Side-chain swaps in a minibinder against Bacillales RNA polymerase

The target was RNA polymerase from Bacillales, possibly a single domain of it: MQEILVQRAKEGDAEAFAQLFSQFENDLYKMAYVYVGNEADALDVVQEVAYRSFKYIHSLQSVTYIKTWLMRIAINCATDLLKKREQILPCEAELEISEEPLEELPEKWALEDVMTKLTKEEKDVILLRFYHDYTLSQVAQVLQLKLGTAKTILYRALKKLKQALEQEVQG

The starting minibinder had 71 residues: SRRERIRLQKALTATKLNIIKMLEIFVEALETGKEDSPKGLRAIRMFVIYFKKAIRLAAQLGRAIAEEARQ

The predicted pose of the binder on its target:
């Protein structure tokens, strides 16, 4: 079924694309939320992913890559949004309001404090590898890294994650 | 409720401790080139389970805190 939807979407069929895209919306939203830190921006990212992916789906070489392809677009969209926030209000964007309204707030990433200690590359590798269950080879492919480089980044990210969790738990 | 918040906080702490354990094992496997060994594969599989559990527990804890503050 995905192969038929992808082929129809490549031909400009917006309904086929919408049906295809709906299968990934939840994962794309969760990925975006981790990067941008709030619901409104995460929804904006998902909408931008839908727009860019429909525009460029003709460049998708194989249906088997649809998820990795969408995820790469999502990372780029989230990065672009963060760049805009940095240019306008870099310090204030970094301080994100900690006193969120009490009711119906989207939950932030459970390890948010820990994740702030990681570089962008380290976050990308961690999320793709462990949240989205990509193999390290697939992570390297998504991020356009050599496999050895992806392994080195993973090792550094995991060590930082462990250290930060030890500090948080020990108090 | 206050009991639910405390229960969730304890569960999240226990989950984070399990994450630390699994990371210790897997990082050692990575350092020695044994990430594909049975021990390495089990450690990373369990890490993923605990990692996703921590996300779920943190979401539940946030809702419990918000509900408690409304009362």
């Amino acid at each position: 079924m995905q192969e038929i939807l992808v082929q129809r979407a490549k031909e400009g069929d917006a309904e086929a694309f919408a049906q295809l895209f709906s299968q990934f919306e939840n994962d794309l939203y969760k990925m975006a939320y981790v990067y941008v830190g709030n619901e409104a921006d995460a929804l904006d990212v998902v909408q931008e992913v839908a727009y860019r992916s429909f525009k460029y789906i003709h460049s998708l070489q194989s249906v088997t890559y649809i998820k990795t392809w969408l995820m790469r677009i999502a990372i780029n969209c989230a990065t672009d949004l963060l760049k805009k926030r940095e240019q306008i209000l870099p310090c204030e964007a970094e301080l994100e309001i900690s006193e969120e309204p009490l009711e119906e707030l989207p939950e932030k990433w459970a390890l948010e404090d820990v994740m702030t200690k990681l570089t962008k590359e380290e976050k990308d590798v961690i999320l793709l590898r462990f949240y989205h269950d990509y193999t390290l080879s697939q992570v390297a492919q998504v991020l356009q890294l050599k496999l050895g480089t992806a392994k080195t980044i993973l090792y550094r990210a995991l060590k930082k994650l462990k250290q930060a969790l030890e500090q948080e738990v020990q108090g | 409720s206050r009991r639910e918040r405390i229960r969730l906080q304890k569960a999240l702490t226990a989950t984070k401790l399990n994450i630390i354990k699994m990371l210790e094992i897997f990082v050692e496997a990575l350092e020695t080139g044994k990430e594909d060994s049975p021990k390495g594969l089990r450690a990373i599989r369990m890490f993923v389970i605990y990692f996703k559990k921590a996300i779920r527990l943190a979401a539940q804890l946030g809702r419990a805190i918000a509900e408690e503050a409304r009362q």

All structures and effects described here were computational predictions, and none was confirmed by experiment.

The first design made two swaps, E31I and E35I, in the starting binder, which served as the template, and predicted affinity was lower. Binder E31, in helix 1, had hydrogen-bonded to target Y155 and rested against it, while E35, in the loop, had formed a salt bridge with target K151. Isoleucine can make neither polar bond, which may explain the loss. The variant could not be placed reliably on the target, however, and the two effects could not be separated.

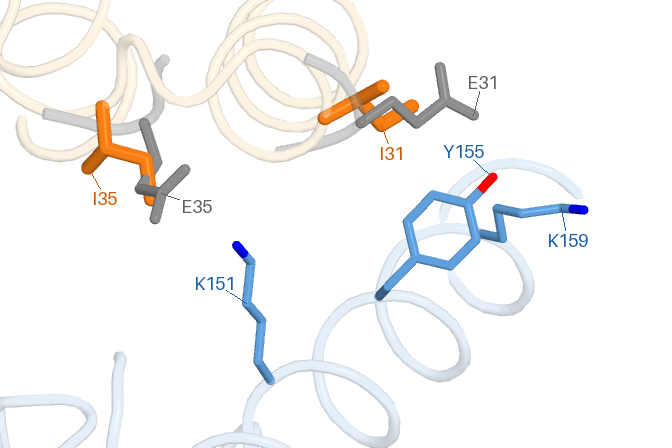
Binder swaps E31I and E35I with target K151, Y155 and K159, showing old side chains in gray, new ones in orange and target residues in blue. The close-ups each come from a single predicted structure, whose polar contacts are dashed; the discussion ignores those that don't recur across predictions.

Pairing E35Y with A59D weakened the modelled interaction. Tyrosine removed the loop charge that had paired with target K151, and aspartate added a charge at a helix 2 position with no consistent target contact. Either could have contributed, and the binding geometry was too uncertain to show new contacts.

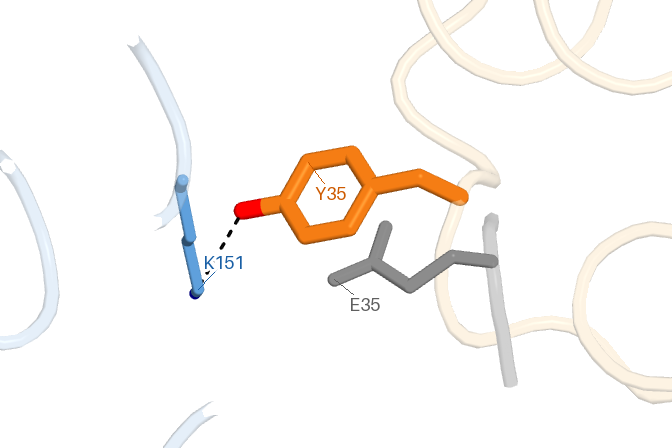
Binder swap E35Y beside target K151.

With L23D, predicted affinity was lower than for the template. Binder L23 projected from helix 1 against target L158, L161 and K162, whereas the aspartate variant had no dependable bound arrangement. A short, charged side chain probably paid a high price for shedding water beside two leucines.

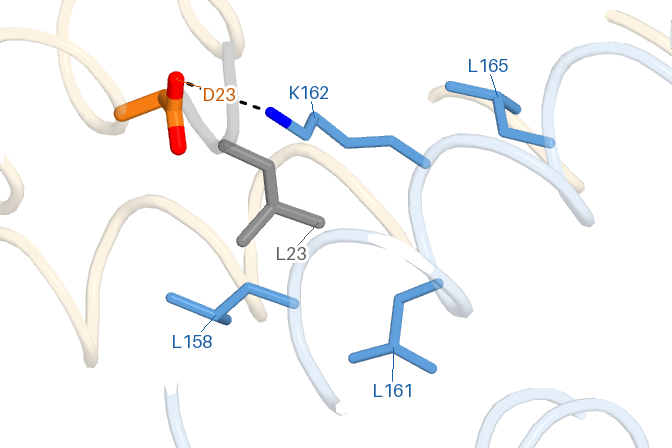
Binder swap L23D among target L158, L161, K162 and L165.

The I44V swap in helix 2 left predicted affinity essentially unchanged and was not kept. Valine lay against target F130 as isoleucine had, and binder F26 also came into contact with that ring. The site appeared to tolerate a slightly smaller hydrophobic group.

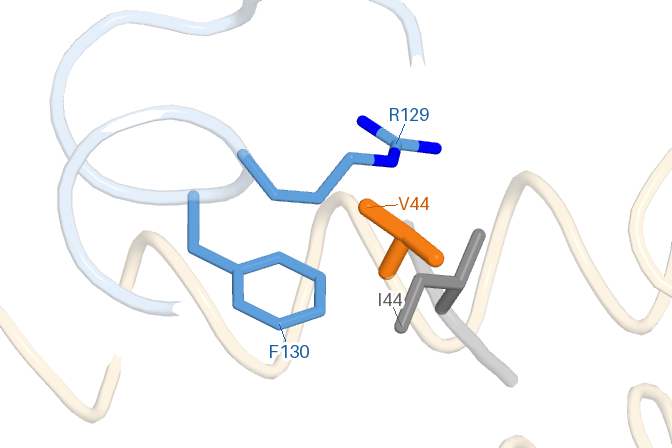
Binder swap I44V with target R129 and F130.

A design combining L23D and A58G gave a weaker modelled interaction. In the template, L23 had met target L158, L161 and K162, and A58 in helix 2 had touched target A110; the variant's contacts could not be assigned with confidence. Glycine removes a methyl group and can destabilize a helix, but L23D had already lowered predicted affinity alone, so any cost of A58G remained unknown.

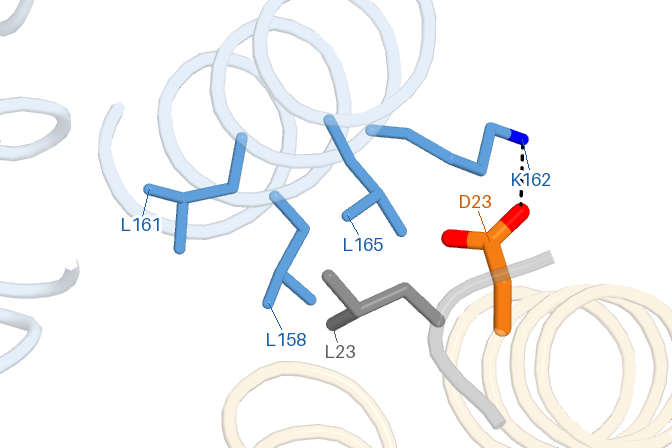
Binder swap L23D, from the paired design, with target L158, L161, K162 and L165.

On its own, E35W lowered predicted affinity. Tryptophan could not replace the glutamate's salt bridge to target K151, and no trustworthy placement emerged. All three designs with an uncharged, more hydrophobic residue at binder position 35 had thus fared worse, suggesting that this loop site favored an acidic or at least strongly polar side chain.

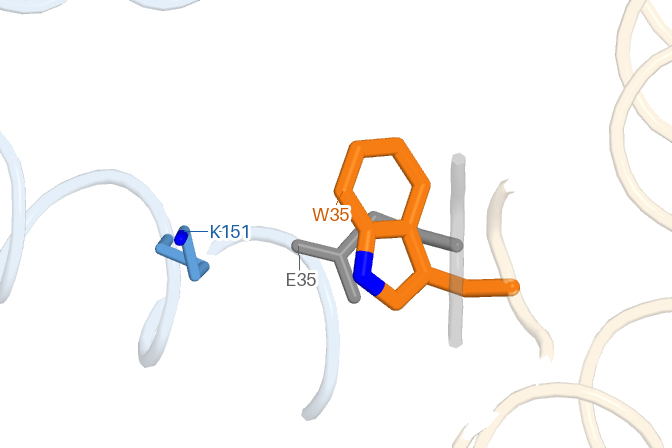
Binder swap E35W next to target K151.

Predicted affinity stayed about the same with R70Y, which was not adopted. Neither arginine nor tyrosine held a persistent target contact from this position at the end of binder helix 2, consistent with a site outside the interface.

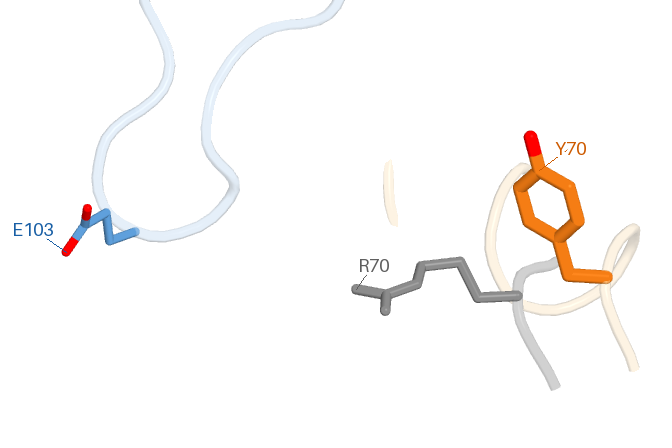
Binder swap R70Y with target E103.

Together, E24D and R70K made no appreciable difference to the modelled interaction, and the template was retained. Binder E24 in helix 1 had leaned on target K162. Aspartate kept that contact and added a salt bridge to the lysine, but it also sat near the like charge of target E166, so attraction and repulsion may have cancelled. Binder K70, like the arginine, had no regular partner on the target.

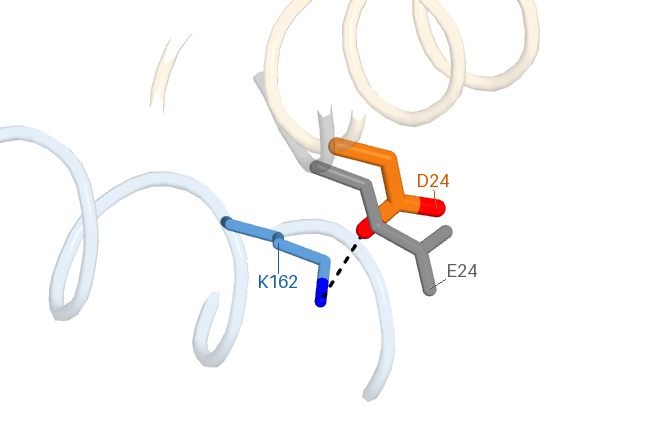
Binder swap E24D beside target K162.

The I55W design roughly matched the template in predicted affinity and was set aside. Binder I55 in helix 2 had contacted target W109 and Y131; tryptophan kept Y131 and exchanged W109 for V34 and L111. The larger ring seemed to trade one hydrophobic contact for others without net benefit.

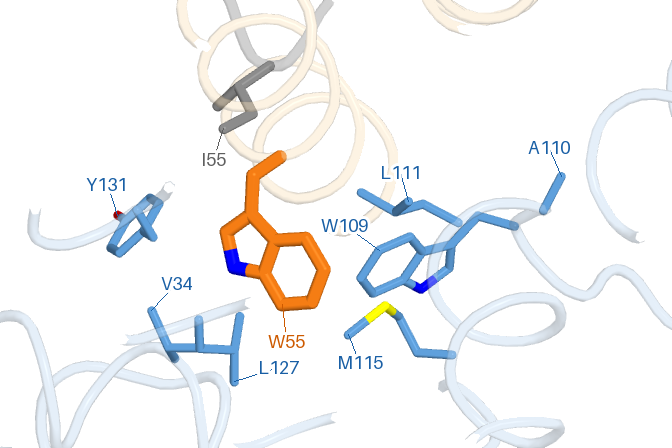
Binder swap I55W with target residues including V34, W109, L111 and Y131.

Reversing a charge with E31K left the modelled interaction about as strong as before, and the template stood. Lysine still lay against target Y155 but lost the hydrogen bond. That bond therefore appeared dispensable, which pointed toward E35I as the likelier liability in the first design, although E31I was never tested alone.

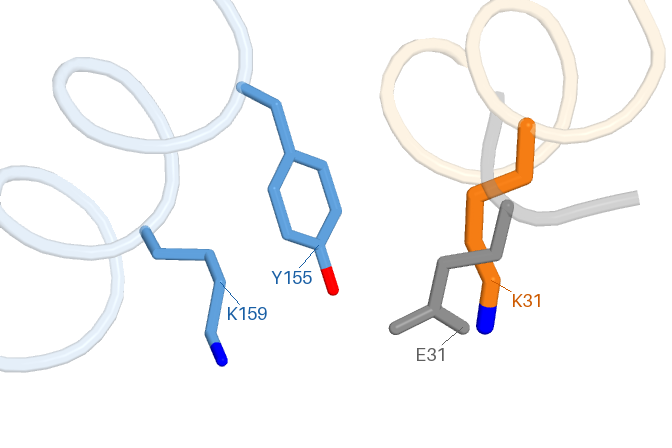
Binder swap E31K with target Y155 and K159.

With V27M, predicted affinity was far higher, and this design became the template. Methionine in helix 1 contacted the same target residues as valine had: Y155, L158 and K159. The binder shifted, however, bringing its F26 against target L154 and giving its L30 a backbone hydrogen bond with target K151. The longer, flexible side chain may have filled the space between the aromatic ring and the neighboring aliphatic chains more fully. Methionine also generally suits a helix better than β-branched valine does.

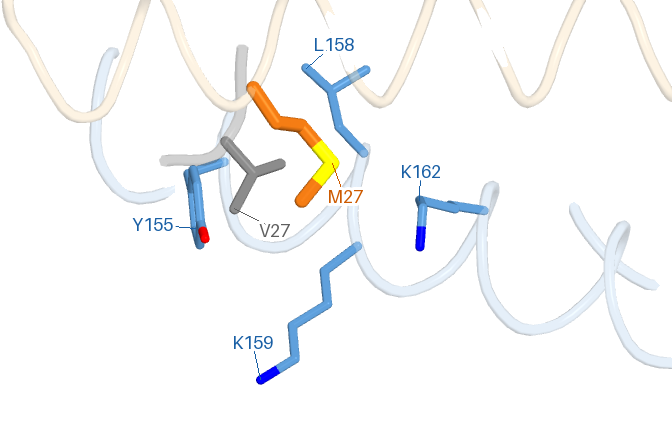
Binder swap V27M among target Y155, L158, K159 and K162.

The helix 2 swaps F51A and K52A strengthened the modelled interaction, and both were carried forward. In the shifted template, binder F51 only grazed target L111, and K52 had no stable contact. Afterward, A51 lightly brushed target L111 and Y131, and A52 remained unengaged. The binder moved again and met target R129 through a backbone hydrogen bond from E35, a salt bridge from D36 and packing from I44. Trimming two large, little-used side chains may have allowed this closer approach, but neither swap could be credited individually.

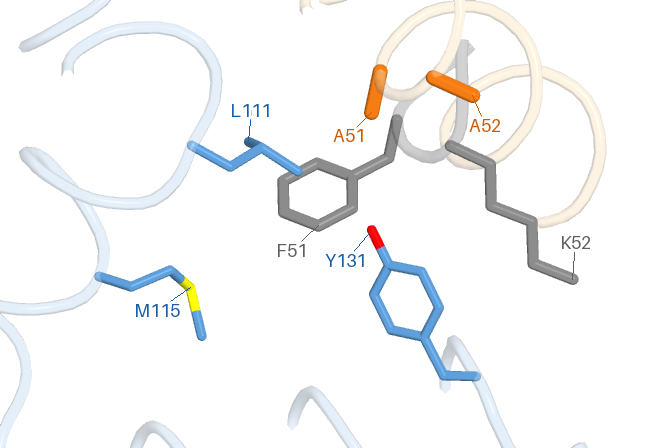
Binder swaps F51A and K52A with target L111, M115 and Y131.

Adding I55K gave higher predicted affinity and a new template. Binder I55 had by now contacted only target A110. Lysine kept that contact and reached target E107, while binder F47 gained contact with target L111. A long side chain with a positive tip plausibly suited this acidic target loop, although no salt bridge was seen. Because tryptophan had been tried here in an earlier binding geometry, the two swaps were not directly comparable.

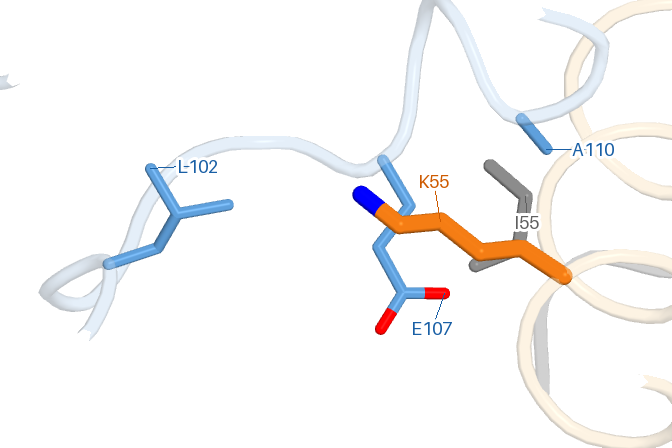
Binder swap I55K with target L102, E107 and A110.

When I19D and A51E were introduced together, the modelled interaction became weaker, and neither was kept. Binder I19 in helix 1 had rested on target L165, which aspartate scarcely reached. Binder E51 settled against target L111, and loop residues E35 and D36 gained contacts with target L136 and T135, respectively, but binder K55 lost target E107. Replacing a hydrophobic contact with a charge was a plausible cause, as was the disturbance around K55, and this design did not distinguish them.

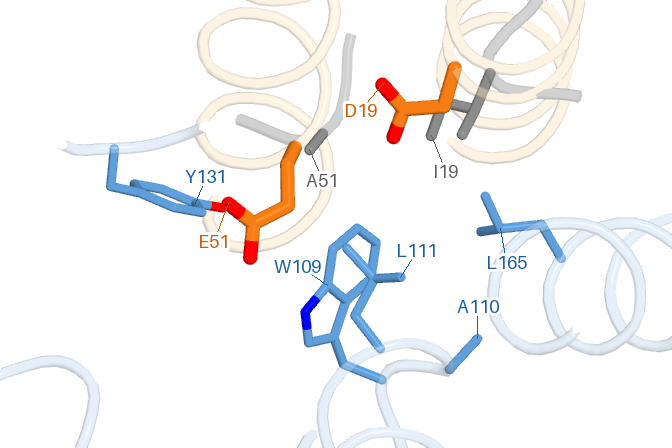
Binder swaps I19D and A51E with target W109, A110, L111, Y131 and L165.

The F26Q swap produced little change in predicted affinity and was not retained. Binder F26 in helix 1 had touched target F130, L154 and L158, and glutamine kept all but L154. Elsewhere, binder V48 gained target F130 while K55 lost target E107. Glutamine was perhaps long enough to preserve the useful packing without an aromatic ring.

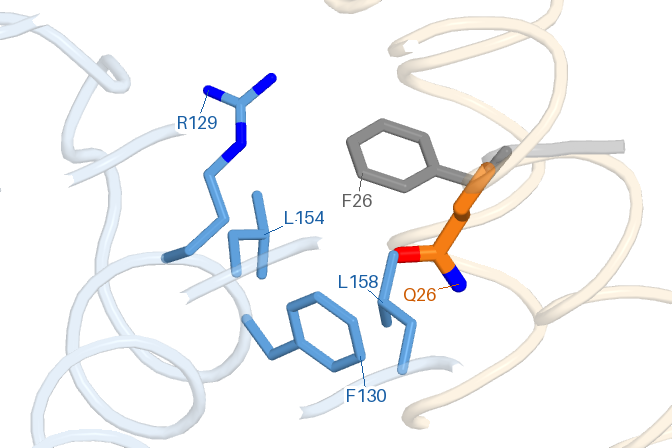
Binder swap F26Q with target R129, F130, L154 and L158.

The best design overall carried V27M, F51A, K52A and I55K, with a confidently modelled interface and far higher predicted affinity than the start: SRRERIRLQKALTATKLNIIKMLEIFMEALETGKEDSPKGLRAIRMFVIYAAKAKRLAAQLGRAIAEEARQ

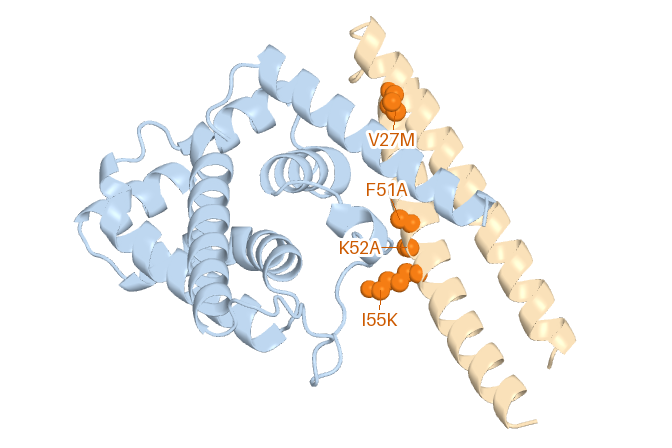
The whole final complex, with the target in pale blue, the binder in pale orange and side chains that differ from the start as orange spheres.

Taken together, the predictions favored a binder whose first helix laid a hydrophobic face along the target helix from K151 to V169. Binder L17, I19, I20, L23, M27 and L30 formed most of that face, with methionine strongly preferred to valine at position 27, and K16 and E24 flanked it with salt bridges to target E168 and K162. In the binder loop, the favored design kept acidic E35 and D36, both engaging target R129. On helix 2, it placed hydrophobic I44, F47 and V48 against the patch around target F130 and Y131, a pair of alanines at positions 51 and 52, and lysine at 55 near target E107.

Binder positions 24, 26, 31, 44 and 70 tolerated the swaps tried, and extra aromatic bulk at 55 brought no gain in the starting geometry. The predictions argued against aspartate at 23, bulky uncharged residues at 35, and the combination of acidic residues at 19 and 51.